A minibinder for a Penicillium AB hydrolase-1 domain-containing protein

The surface this binder covers on its target, an AB hydrolase-1 domain-containing protein from Penicillium, is made up of strands, flanking helices and loops. The 66-residue binder meets it mainly with its first strand, its second helix and the loops between them. All structures and binding outcomes here are computed predictions, and none is an experimental measurement.

Target sequence: MTQPPSLYPNEVLTTIAEYPTLYNFQPSTTNSTKPLIICIPGSIHLARIFYGHTPQNFLTHHLNGRGFNVLSISYPIESTPPTMPPTAPHFRIKDWGLQAATTAKMVIEQHALPASVILVGWSMGGRVLVPFTTSARDLGLHVELFISFAGTPGISGIRPNRYTGKGGGDGTFE

Starting binder: GELPVIEITLPEEVVREPLKPANQKIIAKAAIMALELHENKETDDGLYVKGEDGSSLLVRRVKGLN

Predicted complex (target, then binder):
Amino acid sequence: MTQPPSLYPNEVLTTIAEYPTLYNFQPSTTNSTKPLIICIPGSIHLARIFYGHTPQNFLTHHLNGRGFNVLSISYPIESTPPTMPPTAPHFRIKDWGLQAATTAKMVIEQHALPASVILVGWSMGGRVLVPFTTSARDLGLHVELFISFAGTPGISGIRPNRYTGKGGGDGTFE
Amino acid sequence: GELPVIEITLPEEVVREPLKPANQKIIAKAAIMALELHENKETDDGLYVKGEDGSSLLVRRVKGLN
Repeated sequence: MTQPPSLYPNEVLTTIAEYPTLYNFQPSTTNSTKPLIICIPGSIHLARIFYGHTPQNFLTHHLNGRGFNVLSISYPIESTPPTMPPTAPHFRIKDWGLQAATTAKMVIEQHALPASVILVGWSMGGRVLVPFTTSARDLGLHVELFISFAGTPGISGIRPNRYTGKGGGDGTFE
Repeated sequence: GELPVIEITLPEEVVREPLKPANQKIIAKAAIMALELHENKETDDGLYVKGEDGSSLLVRRVKGLN
């Protein structure tokens, strides 16, 4: 590939914690001391499900209207059209947790945000919770709340639906 | 530490097709309900919370991680 991928508004494609990272940071239009909301997608979506190309129809827009700054973080996953490099063979949930927490720390410092965060996990993306929380603590961040969009009881009860193709980020599945 | 956890149960169609605008409205409503539940410290339990349509959403506290 000789050309960079076409990115959505406010997306950054970079390397964080040694892995390709696509993130979108949407500041609130009001000055807010609320915690940063961090959105992590499931196994078949980039984080674009949270902010879209036209943000007015998406979760991020509504959270911004409530005074929250929102950071949505994708891990390397195949997409159509291709946006990120393929998932590295040894990329694990632990690495994703570190990547996401490091991205959050960077954004908090860049924008002088409070060091308190709310983590939102979509489906299997909720599996990042423990490694995210571990890395966030080491980086001086406080995880104040986890919101799971799971449809089943708790993050330990999340099951793959009819998804096929790729395994979990750490190379294991429950 | 004790991390508060809130679980949101969505209709299967919403989970399957999150990009549809109507489904994004449901997702946003559910997230806002979760944030409001978190701010209401008087409610400790799992709550069965209905959206404006009255049928589709379960938003509840669960035991947090230690």

Every mutation is in the binder. Each design is built from, and compared with, the incumbent, meaning the best design so far.

Problem. What is the predicted effect of S56→T, in the third strand, on binding?

Solution. Neutral. The binder settles a little differently, but neither serine nor threonine keeps a steady contact with the target. The incumbent stays.

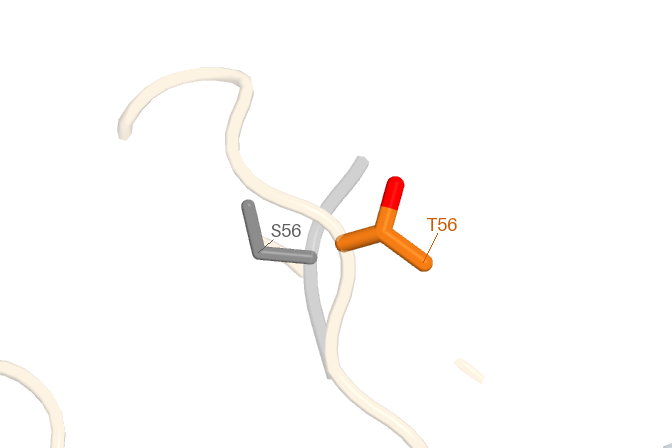
S56→T, with the old binder overlaid on the new pose and no target residue near enough to draw; close-ups show old side chains in gray, new ones in orange and target residues in blue. Here and below, any dashes link polar atoms that lie close in one sampled model; the text goes by what most predictions agree on, which may be fewer bonds.

Problem. Is P21→I, in the second helix, predicted to strengthen the binder's hold?

Solution. No, it stays roughly where it was. Isoleucine rests against target N57 as proline does, so one nonpolar side chain seems to stand in for the other. The mutation is not kept.

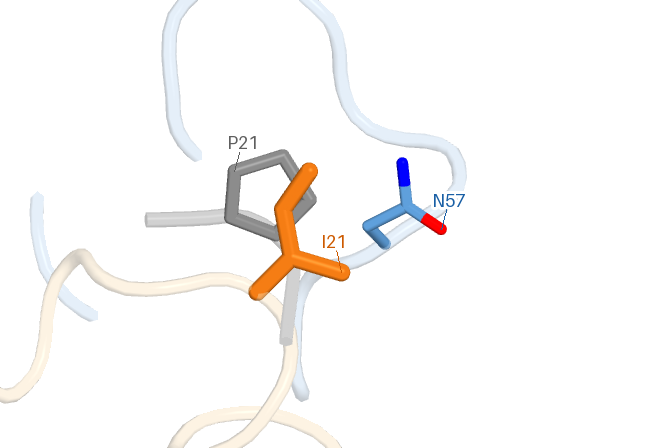
P21→I beside target N57.

Problem. Would Q24→F, in the second helix, disrupt predicted binding?

Solution. No, it looks undisturbed. Glutamine hydrogen bonds to the backbone of target I49 and L59 and touches F58. The ring gives up those bonds and lies against target N57 and F58, so nonpolar contact may offset the loss. The incumbent remains.

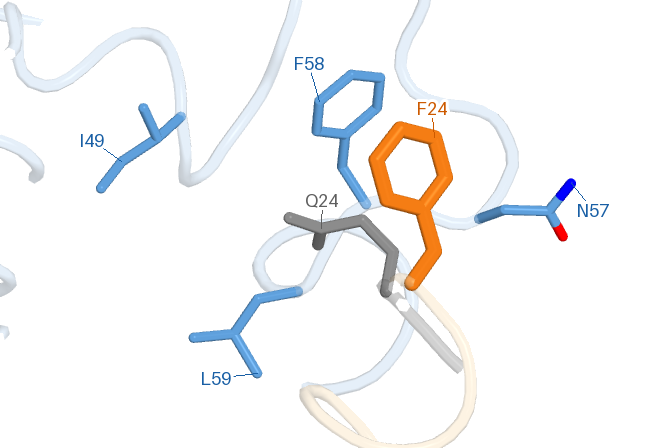
Q24→F with target I49, N57, F58 and L59.

Problem. Does L3→V, in the first strand, weaken or strengthen the modelled grip?

Solution. Neither, it is essentially unchanged. In a shifted pose, the shorter valine loses target L129 but keeps V143 and L145, suggesting that the extra reach is dispensable. Leucine stays.

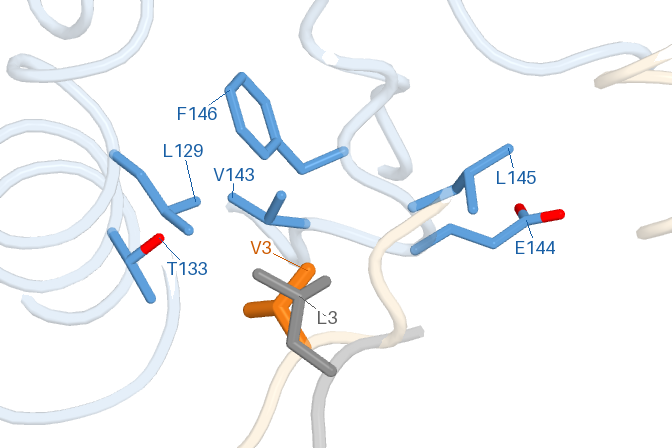
L3→V with target L129, V143 and L145.

Problem. How do A31→K, A34→I and E36→D, all in the second helix, affect predicted binding?

Solution. The effect is neutral. A31 touches only target F149, while lysine also reaches L59, L63, V120 and I147. Position 34 still meets target I147, and aspartate preserves the salt bridge to target R66. Placing a charge among nonpolar residues may cancel the value of the added contact, though the mutations cannot be separated. None is kept.

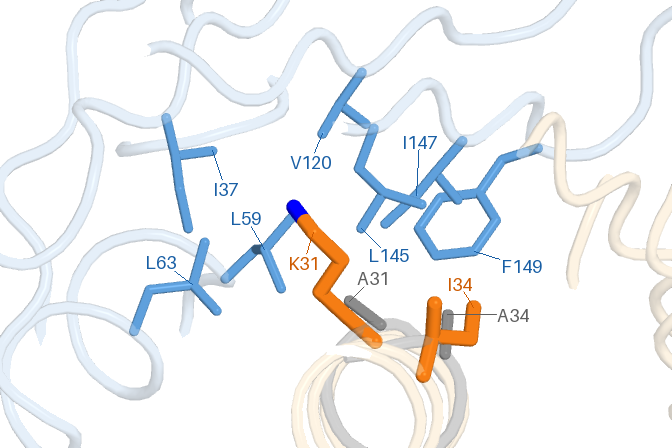
A31→K and A34→I with target L59, L63, V120, I147 and F149.

Problem. Do E7→T in the first strand, E39→D in the second helix and L65→F in the final loop strengthen predicted binding?

Solution. No, it holds about level. Position 7 only grazes target S148 before and after, position 39 loses a faint contact with target K34, and phenylalanine takes over leucine's contact with target L129. These look like peripheral changes, and the incumbent stands.

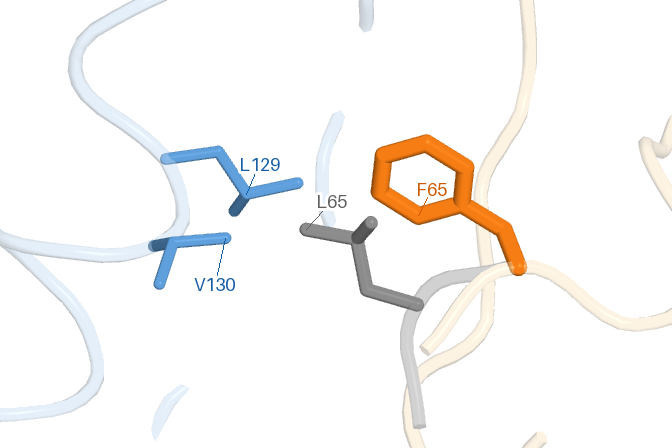
L65→F near target L129 and V130.

Problem. Would L10→K, in the loop after the first strand, disrupt modelled binding?

Solution. Yes, binding is predicted to weaken. Leucine nestles against target W122 and F149, whereas lysine merely brushes A150 and the binder shifts. These aromatic rings probably need a nonpolar partner, so leucine stays.

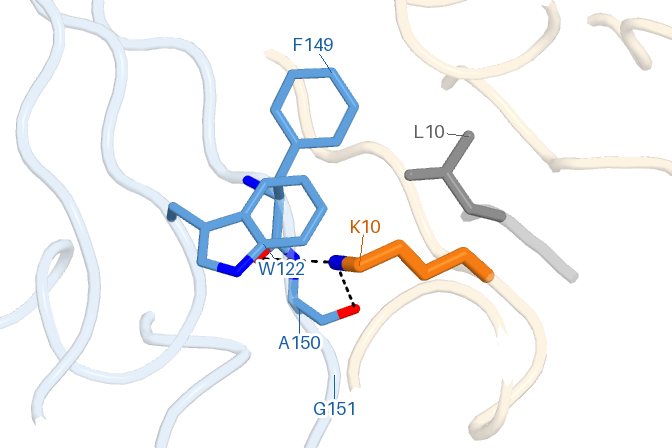
L10→K with target W122, F149 and A150.

Problem. Do E7→L in the first strand, with Q24→A and H38→N in the second helix, loosen or tighten the predicted grip?

Solution. Neither, it is much the same. Position 7 remains marginal. Alanine loses glutamine's hydrogen bonds but touches target N57 and F58, while asparagine keeps target L145 and loses the bond to E144. The binder shifts and its K25 gains a backbone hydrogen bond with target N57, which may compensate. Nothing is carried forward.

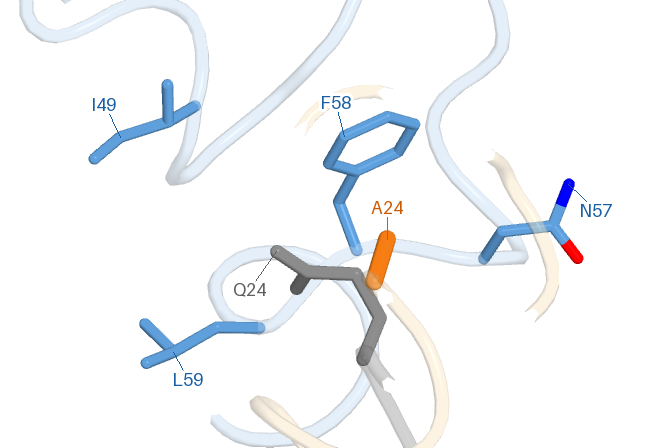
Q24→A with target I49, N57, F58 and L59.

Problem. What is the computed effect of the loop mutation L65→F alone?

Solution. Neutral. The ring keeps target L129 and, with the binder slightly repositioned, also reaches I155. Either large nonpolar residue seems to serve, and the incumbent stays.

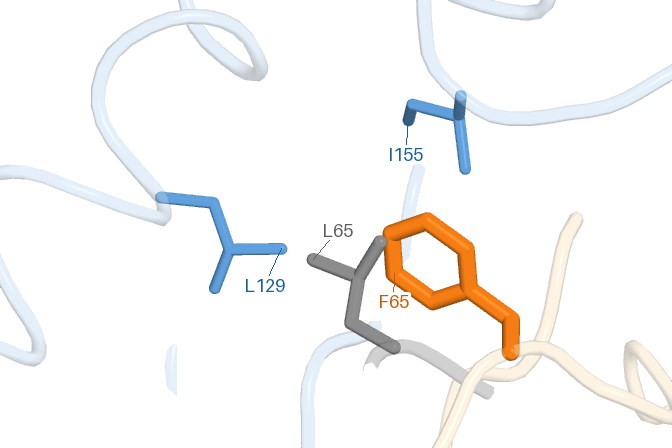
L65→F with target L129 and I155, the old binder overlaid on the new pose.

Problem. Do L3→F in the first strand, V14→D in the first helix and Q24→E in the second strengthen the modelled hold?

Solution. No, it gets weaker. F3 keeps target L129 and V143 but trades L145 for F146. D14 brings a charge to the fringe of target W122, which valine also just brushes. E24 touches target N57, losing F58 and the hydrogen bonds. Since phenylalanine and alanine also lose those bonds without evident cost, the new charges or the bulk at position 3 are likelier causes, though none is isolated. All are dropped.

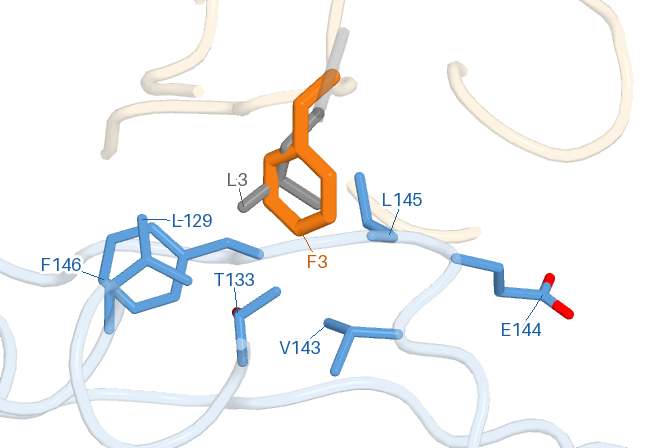
L3→F with target L129, V143, L145 and F146.

Problem. Would A28→G, in the second helix, disrupt predicted binding?

Solution. No, it appears undisturbed. Alanine's methyl group meets target L59 and H62, which glycine only skims in a shifted pose. That contact apparently contributes little. Alanine is retained.

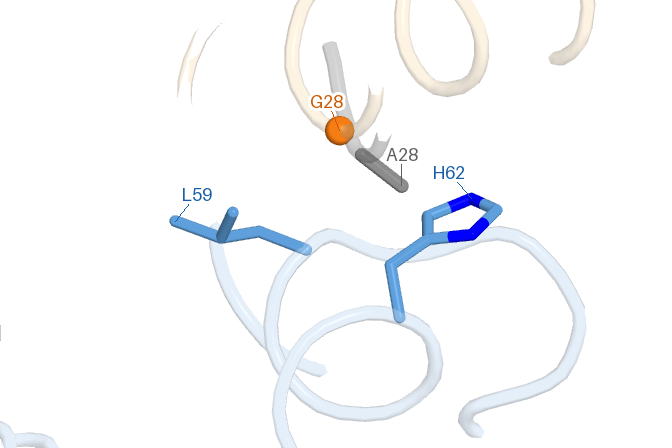
A28→G with target L59 and H62.

Problem. Does I6→E, in the first strand, weaken or strengthen the computed grip?

Solution. It weakens it greatly. Isoleucine lies against target L145 while its backbone hydrogen bonds to F146 and S148, pairing the binder's strand with the target's. With glutamate the binder docks differently, and position 6 ends up by target K94 and P131. The cost of burying a charge probably undoes the pairing. Isoleucine stays.

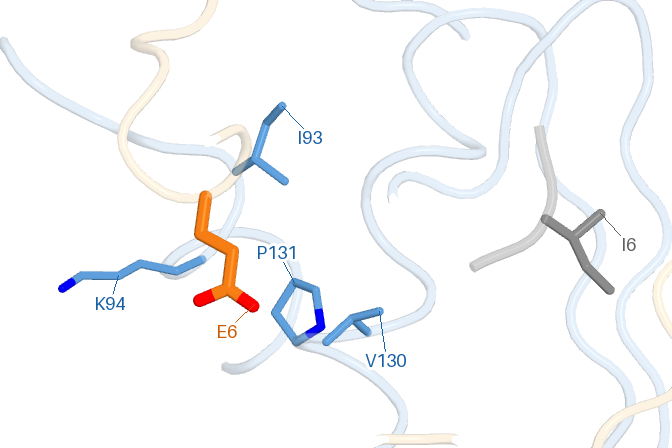
I6→E with target K94 and P131, the old binder overlaid on the new pose.

Problem. What is the predicted effect of V14→I in the first helix, with A31→F and L35→F in the second?

Solution. Neutral. Position 14 loses its faint touch on target W122. F31 leaves target F149 for I37, L63, F68, V120 and I147, while F35 keeps F68 and exchanges I37 and I147 for I118. The shift also puts binder E39 near the like charge of target E144. The rings seem to redistribute contact without improving the fit, and the incumbent remains.

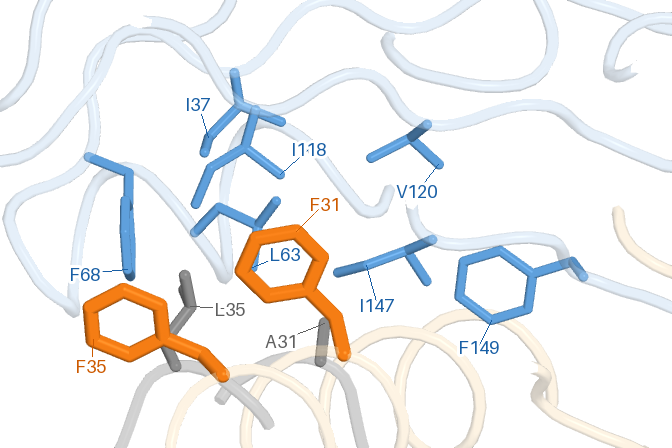
A31→F and L35→F with target I37, L63, F68, I118, V120 and I147.

Problem. Do I8→Q in the first strand, P18→E in the loop before the second helix and I27→L within that helix strengthen predicted binding?

Solution. Yes, they strengthen it. Q8 loses target I147 but keeps F149 and the backbone bonds to S148 and A150. E18 keeps proline's contact with target W122 and adds a hydrogen bond to H45. L27 meets target L59, W122 and F149, as isoleucine does. The new bond may help, but the pose also shifts and no mutation can be credited alone. This design becomes the incumbent, carrying all three.

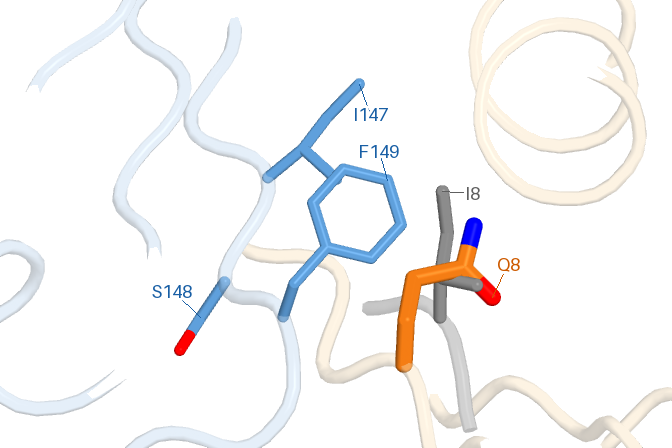
I8→Q with target I147, S148 and F149.

Problem. Would L27→I, restoring the original residue in the second helix, disrupt modelled binding?

Solution. No, it enhances it. Isoleucine keeps target W122 and F149 but loses L59, and binder Q24 loses its bond to target I49, so the contacts do not explain the gain. The result does suggest that the previous improvement comes from Q8, E18 or both. This is the new incumbent.

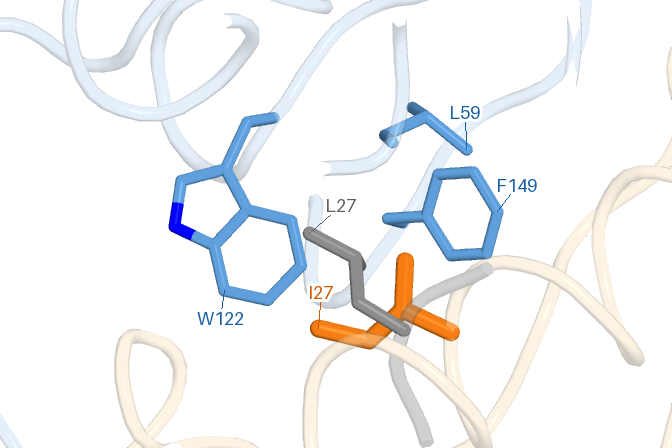
L27→I with target L59, W122 and F149.

Problem. Does I6→R, in the first strand, weaken or strengthen the predicted grip?

Solution. It weakens it severely. Where isoleucine touches target L145 and pairs with F146 and S148, arginine leaves the binder with no reliable placement. Both charges fare badly here, which points to a need for a nonpolar side chain. The incumbent stays.

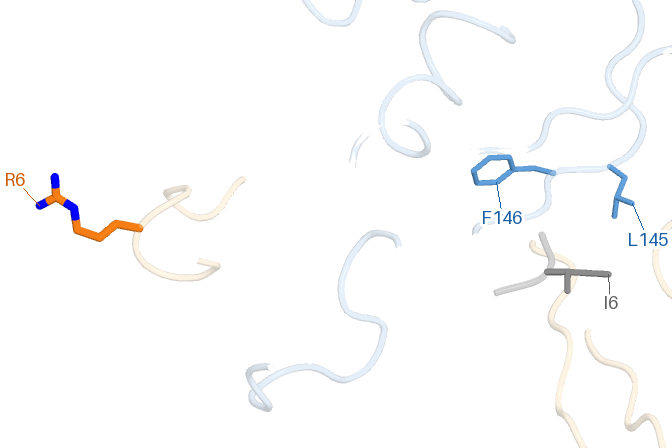
I6→R with target L145 and F146, the variant overlaid on the earlier design's pose.

Problem. How does P21→H, in the second helix, affect predicted binding?

Solution. Negatively. Histidine touches target F58 instead of N57, and binder Q24 regains its bond to target I49. Proline and isoleucine both meet target N57, so losing that fit may matter, although isoleucine's result comes from the earlier incumbent. Proline stays.

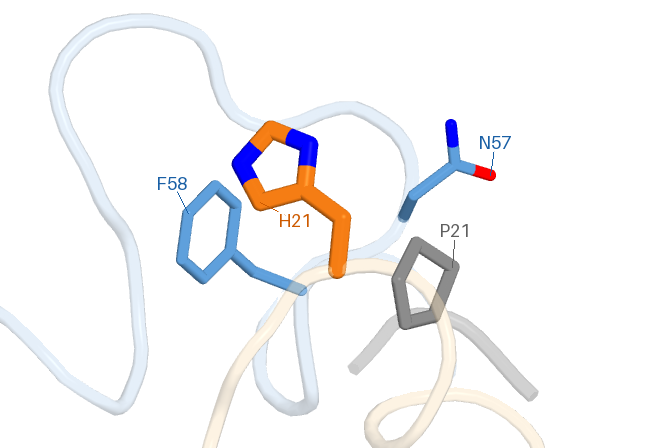
P21→H with target N57 and F58.

The best design overall carries I8→Q and P18→E, with isoleucine restored at position 27. It is predicted to bind far better than the starting binder, and its interface is modelled with confidence.

Final binder: GELPVIEQTLPEEVVREELKPANQKIIAKAAIMALELHENKETDDGLYVKGEDGSSLLVRRVKGLN

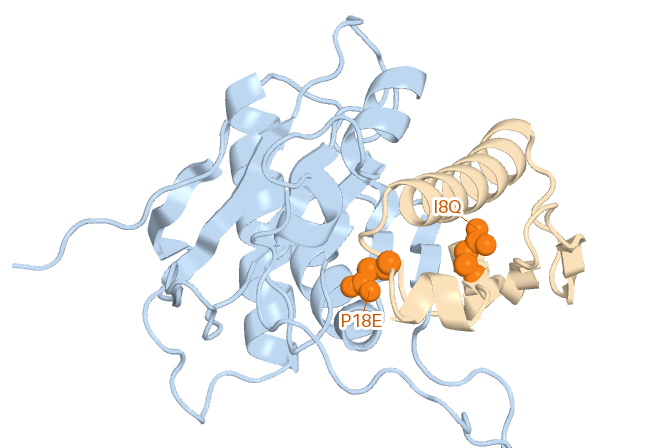
The final complex, with the target in pale blue, the binder in pale orange and side chains that differ from the start as orange spheres.

The predictions favor a binder that pairs the backbone of positions 4, 6 and 8 with target F146, S148 and A150. They favor nonpolar side chains at position 6, against target L145, and position 10, against target W122 and F149. Isoleucine is preferred to leucine at 27, beside the same aromatic pair, and proline to histidine at 21. Glutamine at 8 and glutamate at 18, which bonds to target H45, are favored as a pair.

Along the second helix, the best model sets small or aliphatic residues at 31, 34 and 35 against the nonpolar patch around target I147 and F149, with an acid at 36 facing target R66. Extra bulk on that patch brings no predicted gain, and positions 3, 24, 28, 56 and 65 each tolerate a substitution. Above all, the predictions argue against a charge of either sign at position 6, and against lysine at position 10.